# Nanobody substitutions against a bacterial AsnC family transcriptional regulator

The target is a bacterial AsnC family transcriptional regulator.

Target sequence: MAISAYALVRISPNKVKTVVQEARKIPGVKVVHPVTGPYDAIIYLEAADMKELGKVILAEIHGLDGVIDTTTCLVVEYD

Starting nanobody, numbered sequentially along the chain: QVQLVESGGGLVQPGGSLRLSCAASGSDFSKKAIGWYRQAPGKQRELVAHIANKHNTYYADSVKGRFTISRDNAKNTVYLQMNSLKPEDTAVYYCNEIEWFLKIGDKYIGEPGDSWGQGTQVTVSS

Structure prediction before any mutation:
């Protein structure tokens, strides 16, 4: 069962454009928006499961030069 | 496969310091996230700190401000500098790869690699 998530990303000020451009190339990343507020970008991701999501966040997102920290918000369905 | 060996444990008085070493063999060490875990008698093993890429670290609340994780990729080694040690820090300390890790809200979830070394004993007592 696939899952969807938003990653709230803090980025070094002079790296935001580069991080956004590179993050859009990562498989599973569907949308990347630089934003105002306490975070510098919001990334919408889809993954097959929590393990895949955690690998992408740890290896691919945190591997981008300038990424300081992330917090992940899982999409929940209220039916 | 990466093989990890822990060292640097010992007996120390409260307030003292120790530096633990996690030596690795194998290729691509610089791209692997490494965590330090500890297990006190009768308790579950817990993550103490991890270092992902060279700039990303995490610390459990119980050690934040006192412990520092670092890595030296030229020596294939990850270090845990433990300062201001307390009796509550007494445990066997293990290093392992971090298979995956997420911060979801204020919760941390993830899994270590499947195999564990022998660990290194840290004892803090007067």
């Amino acid at each position: 069962m696939a899952i969807s998530a938003y990653a709230l990303v803090r980025i070094s000020p002079n790296k935001v454009k580069t991080v956004v451009q590179e993050a859009r190339k990562i498989p599973g990343v569907k949308v990347v928006h630089p934003v105002t507020g306490p975070y510098d970008a919001i990334i919408y991701l889809e993954a097959a499961d929590m393990k895949e999501l955690g690998k992408v966040i740890l290896a691919e997102i945190h591997g981008l030069d300038g990424v300081i920290d992330t917090t992940t918000c899982l999409v929940v369905e209220y039916d | 496969q990466v093989q990890l060996v822990e060292s640097g444990g010992g007996l120390v008085q409260p307030g003292g310091s120790l530096r633990l070493s996690c030596a690795a063999s194998g290729s691509d060490f610089s791209k692997k996230a490494i965590g330090w875990y500890r297990q006190a008698p009768g308790k579950q093993r817990e993550l103490v700190a991890h270092i992902a890429n060279k700039h990303n670290t995490y610390y459990a609340d119980s050690v934040k401000g006192r412990f520092t994780i670092s890595r030296d990729n030229a020596k294939n080694t990850v270090y845990l500098q433990m300062n201001s040690l307390k009796p509550e820090d007494t445990a066997v300390y293990y290093c392992n790869e971090i298979e995956w890790f997420l911060k979801i809200g204020d919760k941390y979830i993830g899994e270590p690699g499947d195999s564990w070394g022998q660990g290194t004993q840290v004892t803090v007592s007067s």

All structures and effects described here are computed predictions, and none has been confirmed by experiment.

## L102Y

Binder L102, in CDR3, sits against target M50, L53, G54, I57 and T72, between a helix and a strand. Replacing it with tyrosine is predicted to destabilize the complex severely, so the starting design remains the running best. The mutant has no reliable docked position, probably because this largely nonpolar site cannot accommodate a bulky ring and its hydroxyl.

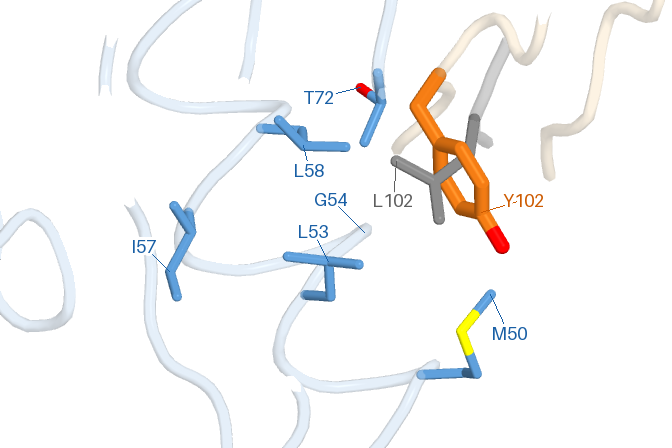
L102Y near target M50, L53, G54, I57 and T72, with the old side chain in gray, the new one in orange and target residues in blue. Only one of the repeated predictions is pictured each time, with dashes for its possible hydrogen bonds; the text follows the consensus of the predictions, so the two can differ.

## N53Q

In CDR2, binder N53 hydrogen-bonds to the backbone of target H62. With glutamine here, the design is about as likely to bind, by the model, and the substitution is dropped. Q53 loses that bond and only grazes target L58, while binder K103 gains a salt bridge to target D69. Either the original bond matters little or the changes offset each other.

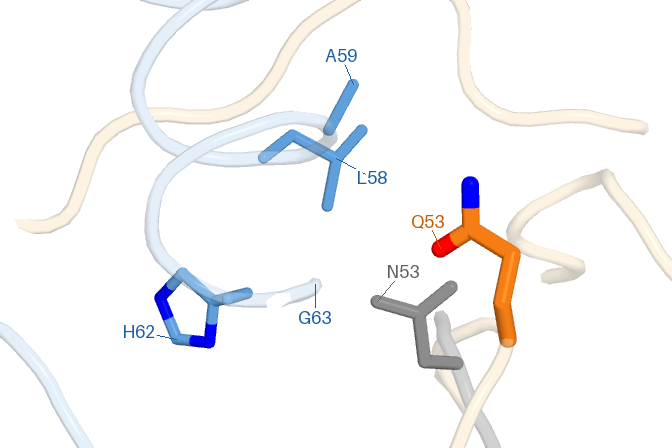
N53Q with target L58, A59, H62 and G63.

## A52L

Binder A52, also in CDR2, makes only marginal contact with target L58. Leucine is predicted to stabilize the complex, and this mutant becomes the running best. L52 rests against target H62, which binder N56 no longer leans on. Target D69 gains a hydrogen bond from binder N56 and a salt bridge from binder K103. The larger hydrophobic side chain probably fills space that alanine leaves empty.

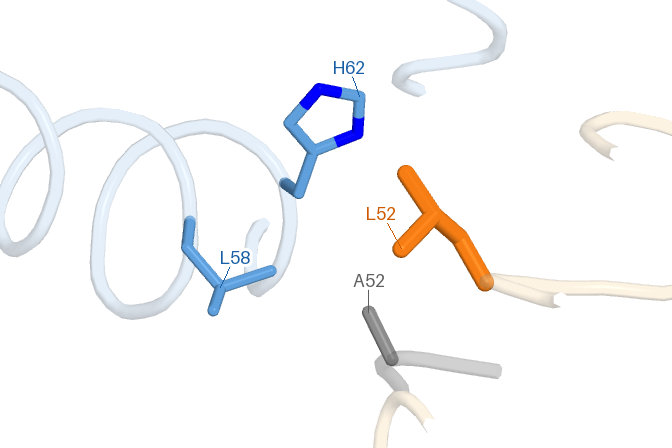
A52L beside target L58 and H62.

## F101L

The ring of binder F101, in CDR3, lies against target L58 and H62. By the model, the leucine mutant is more likely to bind, and it is carried forward together with A52L. L101 retains the L58 contact and forms a backbone-to-backbone hydrogen bond with target G54. Binder N56 bonds to the backbone of target I68, and binder E99 replaces E111 as the salt-bridge partner of target K51. A more compact side chain may let the loop settle against the helix.

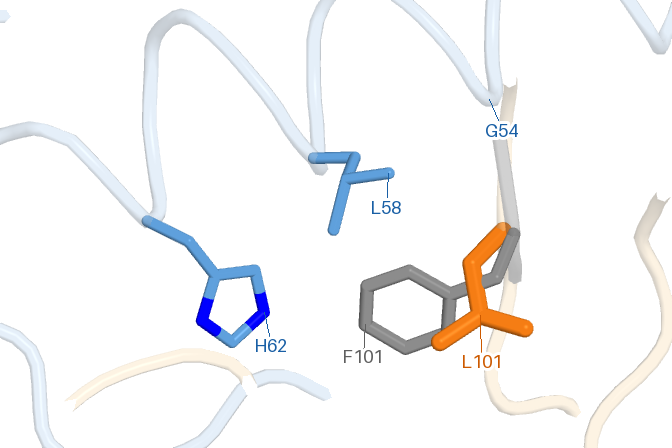
F101L with target G54, L58 and H62.

## G110S

Binder G110, in CDR3, has no persistent contact with the target. Serine leaves predicted stability essentially unchanged and is not kept. S110 also stays clear of the target. Elsewhere, binder H55 loses contact with target I68, and binder E99 loses its salt bridge to target K51 and its packing against K55, apparently at little cost.

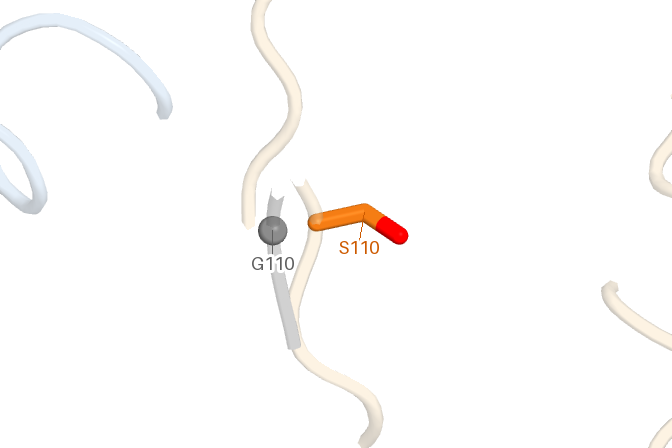
G110S, with no target residue near enough to be drawn.

## K103N

Binder K103 forms a salt bridge with target D69, and its backbone hydrogen-bonds to that of target T72. Asparagine makes the design less likely to bind, by the model, so lysine stays. N103 preserves the backbone bond, touches target T71 and bonds to the backbone of T70, but the salt bridge disappears and binder I104 leaves target L74. The new contacts seem not to replace what lysine's length and charge provide.

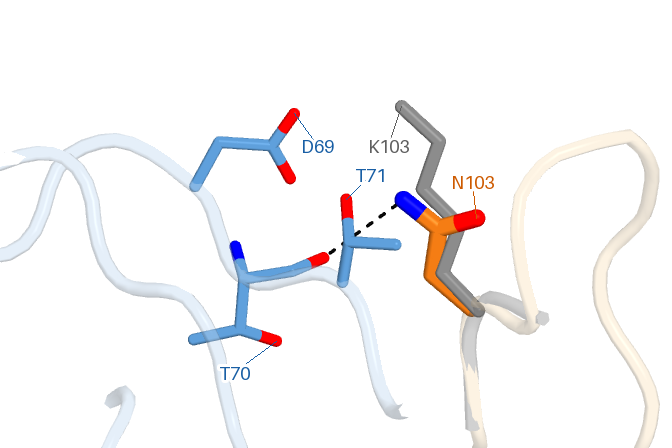
K103N beside target D69, T70 and T71.

## E99Q

Binder E99, in CDR3, lies against target K51 and K55 and forms salt bridges with them. Its neutral counterpart, glutamine, has no clear effect on predicted stability, and the running best stands. Q99 merely brushes target K55 and L58. The salt bridges evidently add little, perhaps because water competes well for these charged groups.

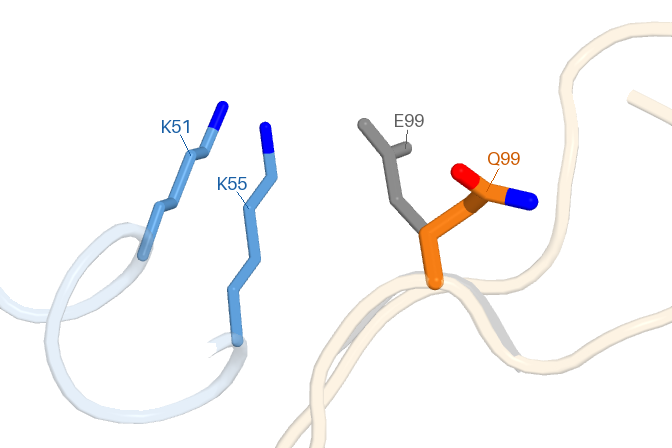
E99Q with target K51 and K55.

## N56D

In CDR2, binder N56 hydrogen-bonds to target D69 and to the backbone of target I68. The aspartate mutant is neither more nor less likely to bind, by the model, and is set aside. D56 hydrogen-bonds to target H62 and lies against H62 and D69, while binder K103 loses its salt bridge. This polar network appears able to rearrange with little net effect.

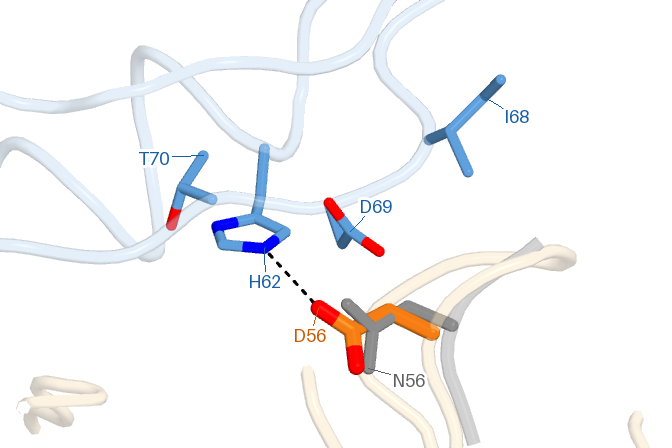
N56D among target H62, I68, D69 and T70.

## L101N

Binder L101 contacts target L58 and bonds through its backbone to target G54. A large destabilization is predicted for asparagine, which is rejected. N101 keeps only a faint touch on G54 and L58. Although close to leucine in size, it presents a polar amide, probably a poor partner for the hydrocarbon surface of L58.

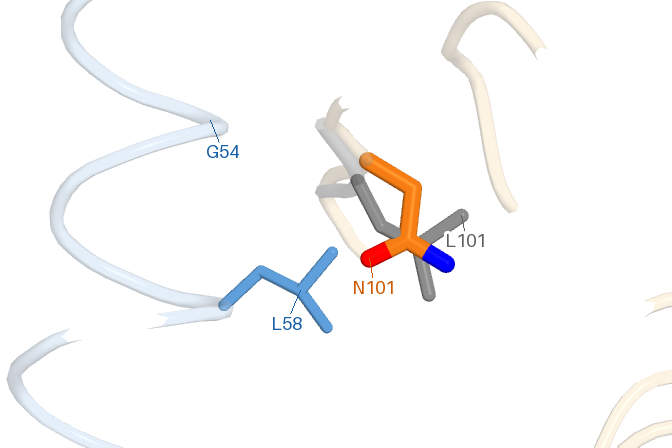
L101N next to target G54 and L58.

## W100F

Binder W100, in CDR3, covers M50, K51, G54 and K55 on the target helix. With phenylalanine, the design is far less likely to bind, by the model, and tryptophan is retained. F100 still meets K51, G54 and K55 but no longer reaches M50, and binder E99 loses its salt bridge to target K51. The smaller ring probably covers too little of the helix.

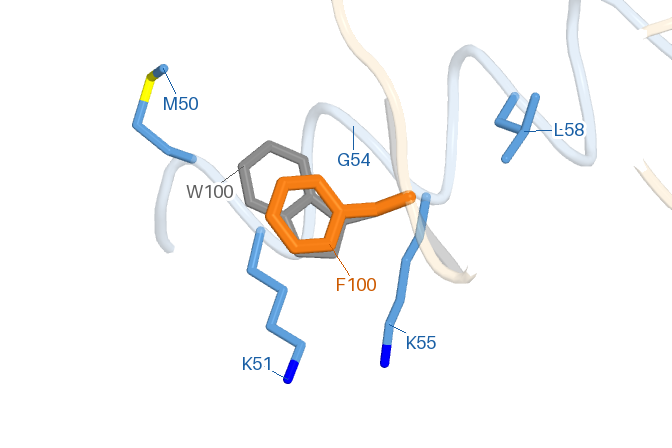
W100F with target M50, K51, G54, K55 and L58.

## Y108F

Binder Y108, in CDR3, only skims target D69. Removing its hydroxyl is predicted to be roughly neutral for the complex, so the running best is unchanged. F108 makes no lasting contact with the target, which suggests that the original one is incidental.

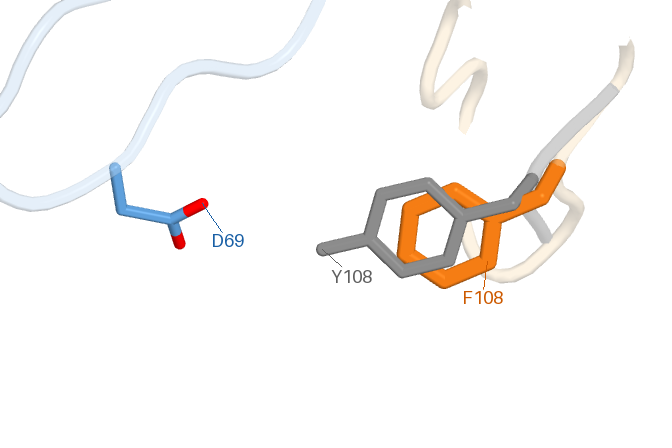
Y108F near target D69.

## I104W

Binder I104, in CDR3, rests on the strand residue L74 of the target. Tryptophan is predicted to destabilize the complex strongly and is discarded. W104 keeps L74 and also reaches target M50, so the contacts alone do not explain the loss. Its bulk may crowd the region where binder W100 and L102 already meet M50.

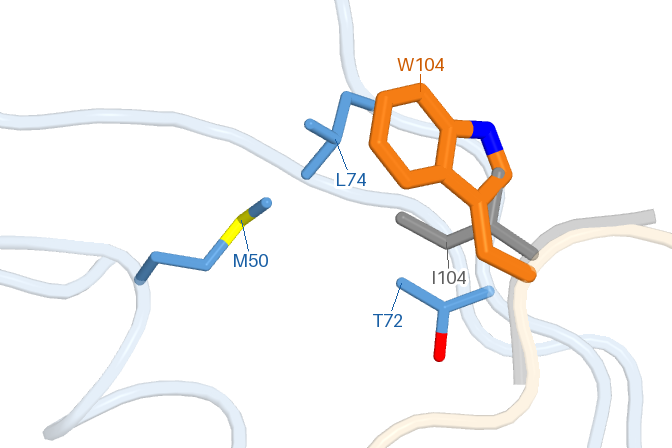
I104W with target M50, T72 and L74.

## L102D

This substitution puts aspartate in place of binder L102, which is lodged among target M50, L53, G54, I57 and T72. By the model, the mutant is much less likely to bind, and leucine stays. As with tyrosine, no dependable arrangement of the complex emerges. Burying a carboxylate among mostly nonpolar residues is probably too costly.

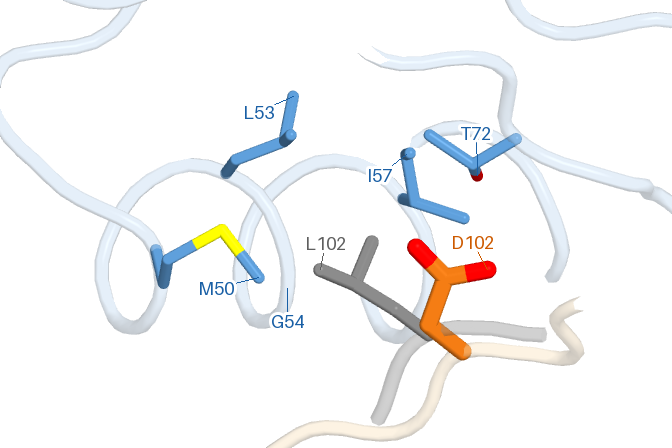
L102D laid onto the earlier design's pose, with target M50, L53, G54, I57 and T72.

## W100Y

Tyrosine replaces binder W100, whose indole spans target M50, K51, G54 and K55. The predicted result is a sharply destabilized complex, and the mutant is not adopted. Like phenylalanine, Y100 holds K51, G54 and K55 but misses M50. A hydroxyl apparently cannot stand in for the breadth of the indole.

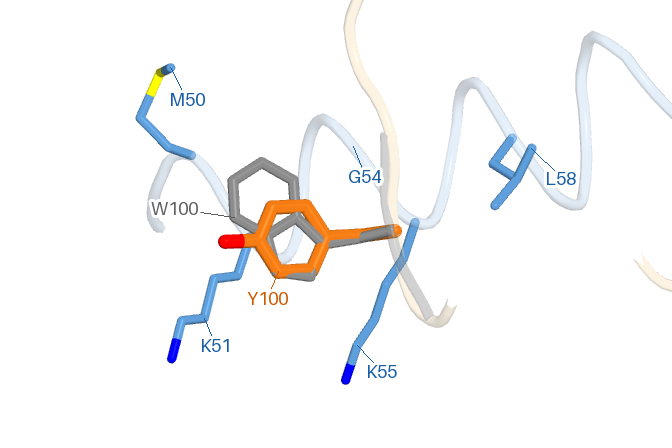
W100Y with target M50, K51, G54, K55 and L58.

## L101T

Threonine takes the place of binder L101, which touches target L58 and shares a backbone hydrogen bond with target G54. The modelled likelihood of binding stays about level, and the running best keeps leucine. T101 maintains the L58 contact without the backbone bond. Threonine's methyl group may supply the nonpolar contact that asparagine lacks, and the bond itself seems dispensable.

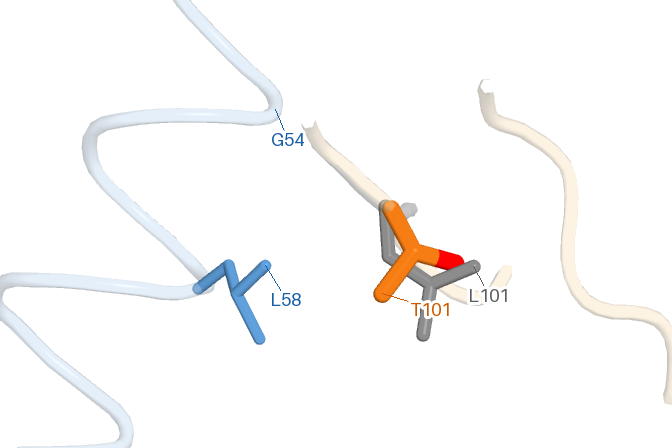
L101T next to target G54 and L58.

## K103S

Binder K103, the partner of target D69 and of the T72 backbone, is changed to serine. This is predicted to destabilize the complex greatly, so it is not carried forward. S103 keeps only the backbone bond, with none of asparagine's added contacts, which may explain its larger penalty. Because N56D loses the D69 salt bridge at little cost, lysine's reach along the strand may matter as well as its charge.

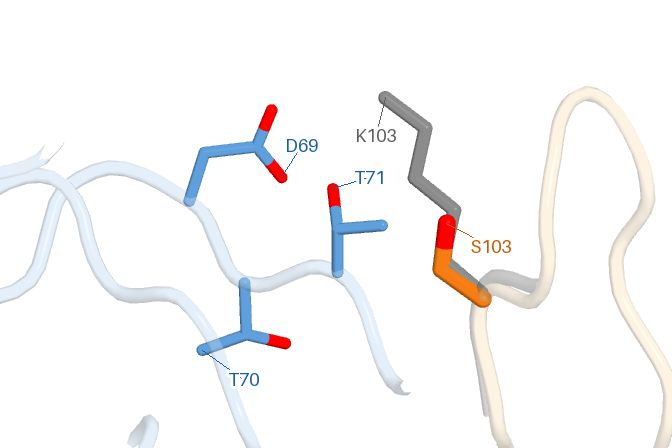
K103S beside target D69, T70 and T71.

## W100K

Lysine is substituted for binder W100, which lies across target M50, K51, G54 and K55. The mutant is far less likely to bind, by the model, and is dropped. Its placement on the target is too uncertain to assign contacts. Lysine lacks a broad, flat surface, and its charge may also be repelled by target K51 and K55.

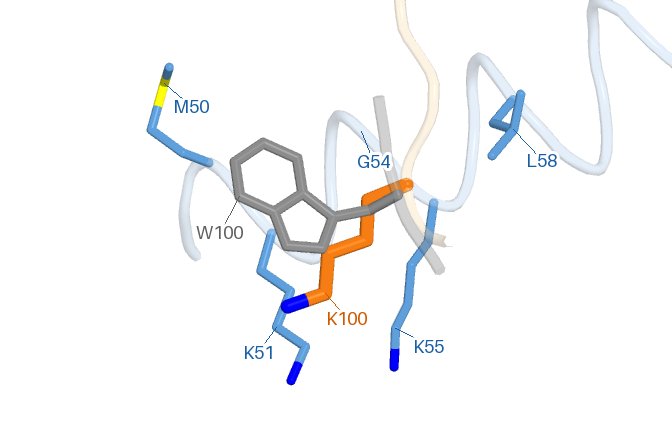
W100K laid onto the earlier design's pose, with target M50, K51, G54, K55 and L58.

## L52I

In the running best, binder L52 sits against target L58 and H62. Isoleucine is predicted to stabilize the complex further and is kept. I52 touches the same residues, so the contacts do not account for the gain. Branching nearer the backbone may give a snugger fit.

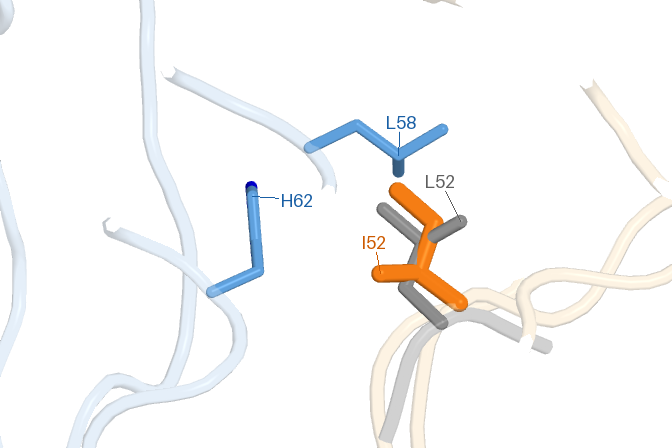
L52I beside target L58 and H62.

## Final design

The best design overall carries A52I, reached by way of leucine, and F101L. By the model, it is far more likely to bind than the starting nanobody, and its interface is predicted with confidence.

Final sequence: QVQLVESGGGLVQPGGSLRLSCAASGSDFSKKAIGWYRQAPGKQRELVAHIINKHNTYYADSVKGRFTISRDNAKNTVYLQMNSLKPEDTAVYYCNEIEWLLKIGDKYIGEPGDSWGQGTQVTVSS

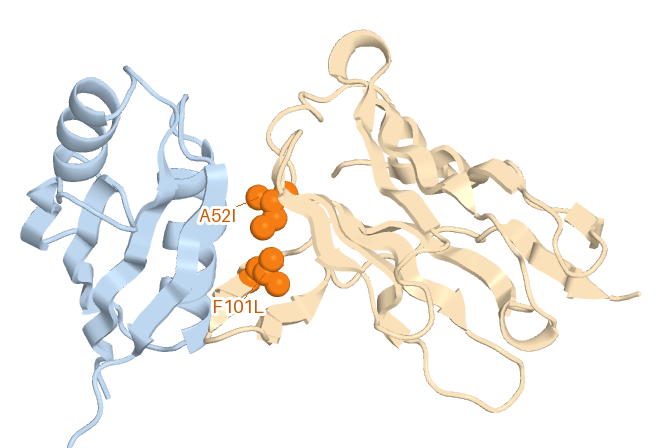
The whole final complex, with the target in pale blue, the binder in pale orange and the side chains that differ from the start as orange spheres.

## What the target wants from a binder

The predictions favor an interface carried by binder positions 100 to 104, set against the target's helix and neighboring strand. Position 100 prefers tryptophan, broad enough to span target M50 through K55, and position 102 prefers leucine in the nonpolar site around target L53 and I57. At 101, a compact side chain that maintains contact with target L58 works best, whether leucine or threonine. Lysine is favored at 103, reaching target D69 while its backbone pairs with T72, and isoleucine suits 104, against target L74.

In CDR2, position 52 favors a branched hydrophobic residue against target L58 and H62, with isoleucine ahead of leucine and alanine. Binder A33 and I98 also contact L58 but are untested. The conservative substitutions at binder positions 53, 56, 99, 108 and 110 make little predicted difference.

The predictions argue against smaller rings or lysine at 100, asparagine at 101, a bulky ring or negative charge at 102, short polar side chains at 103 and tryptophan at 104.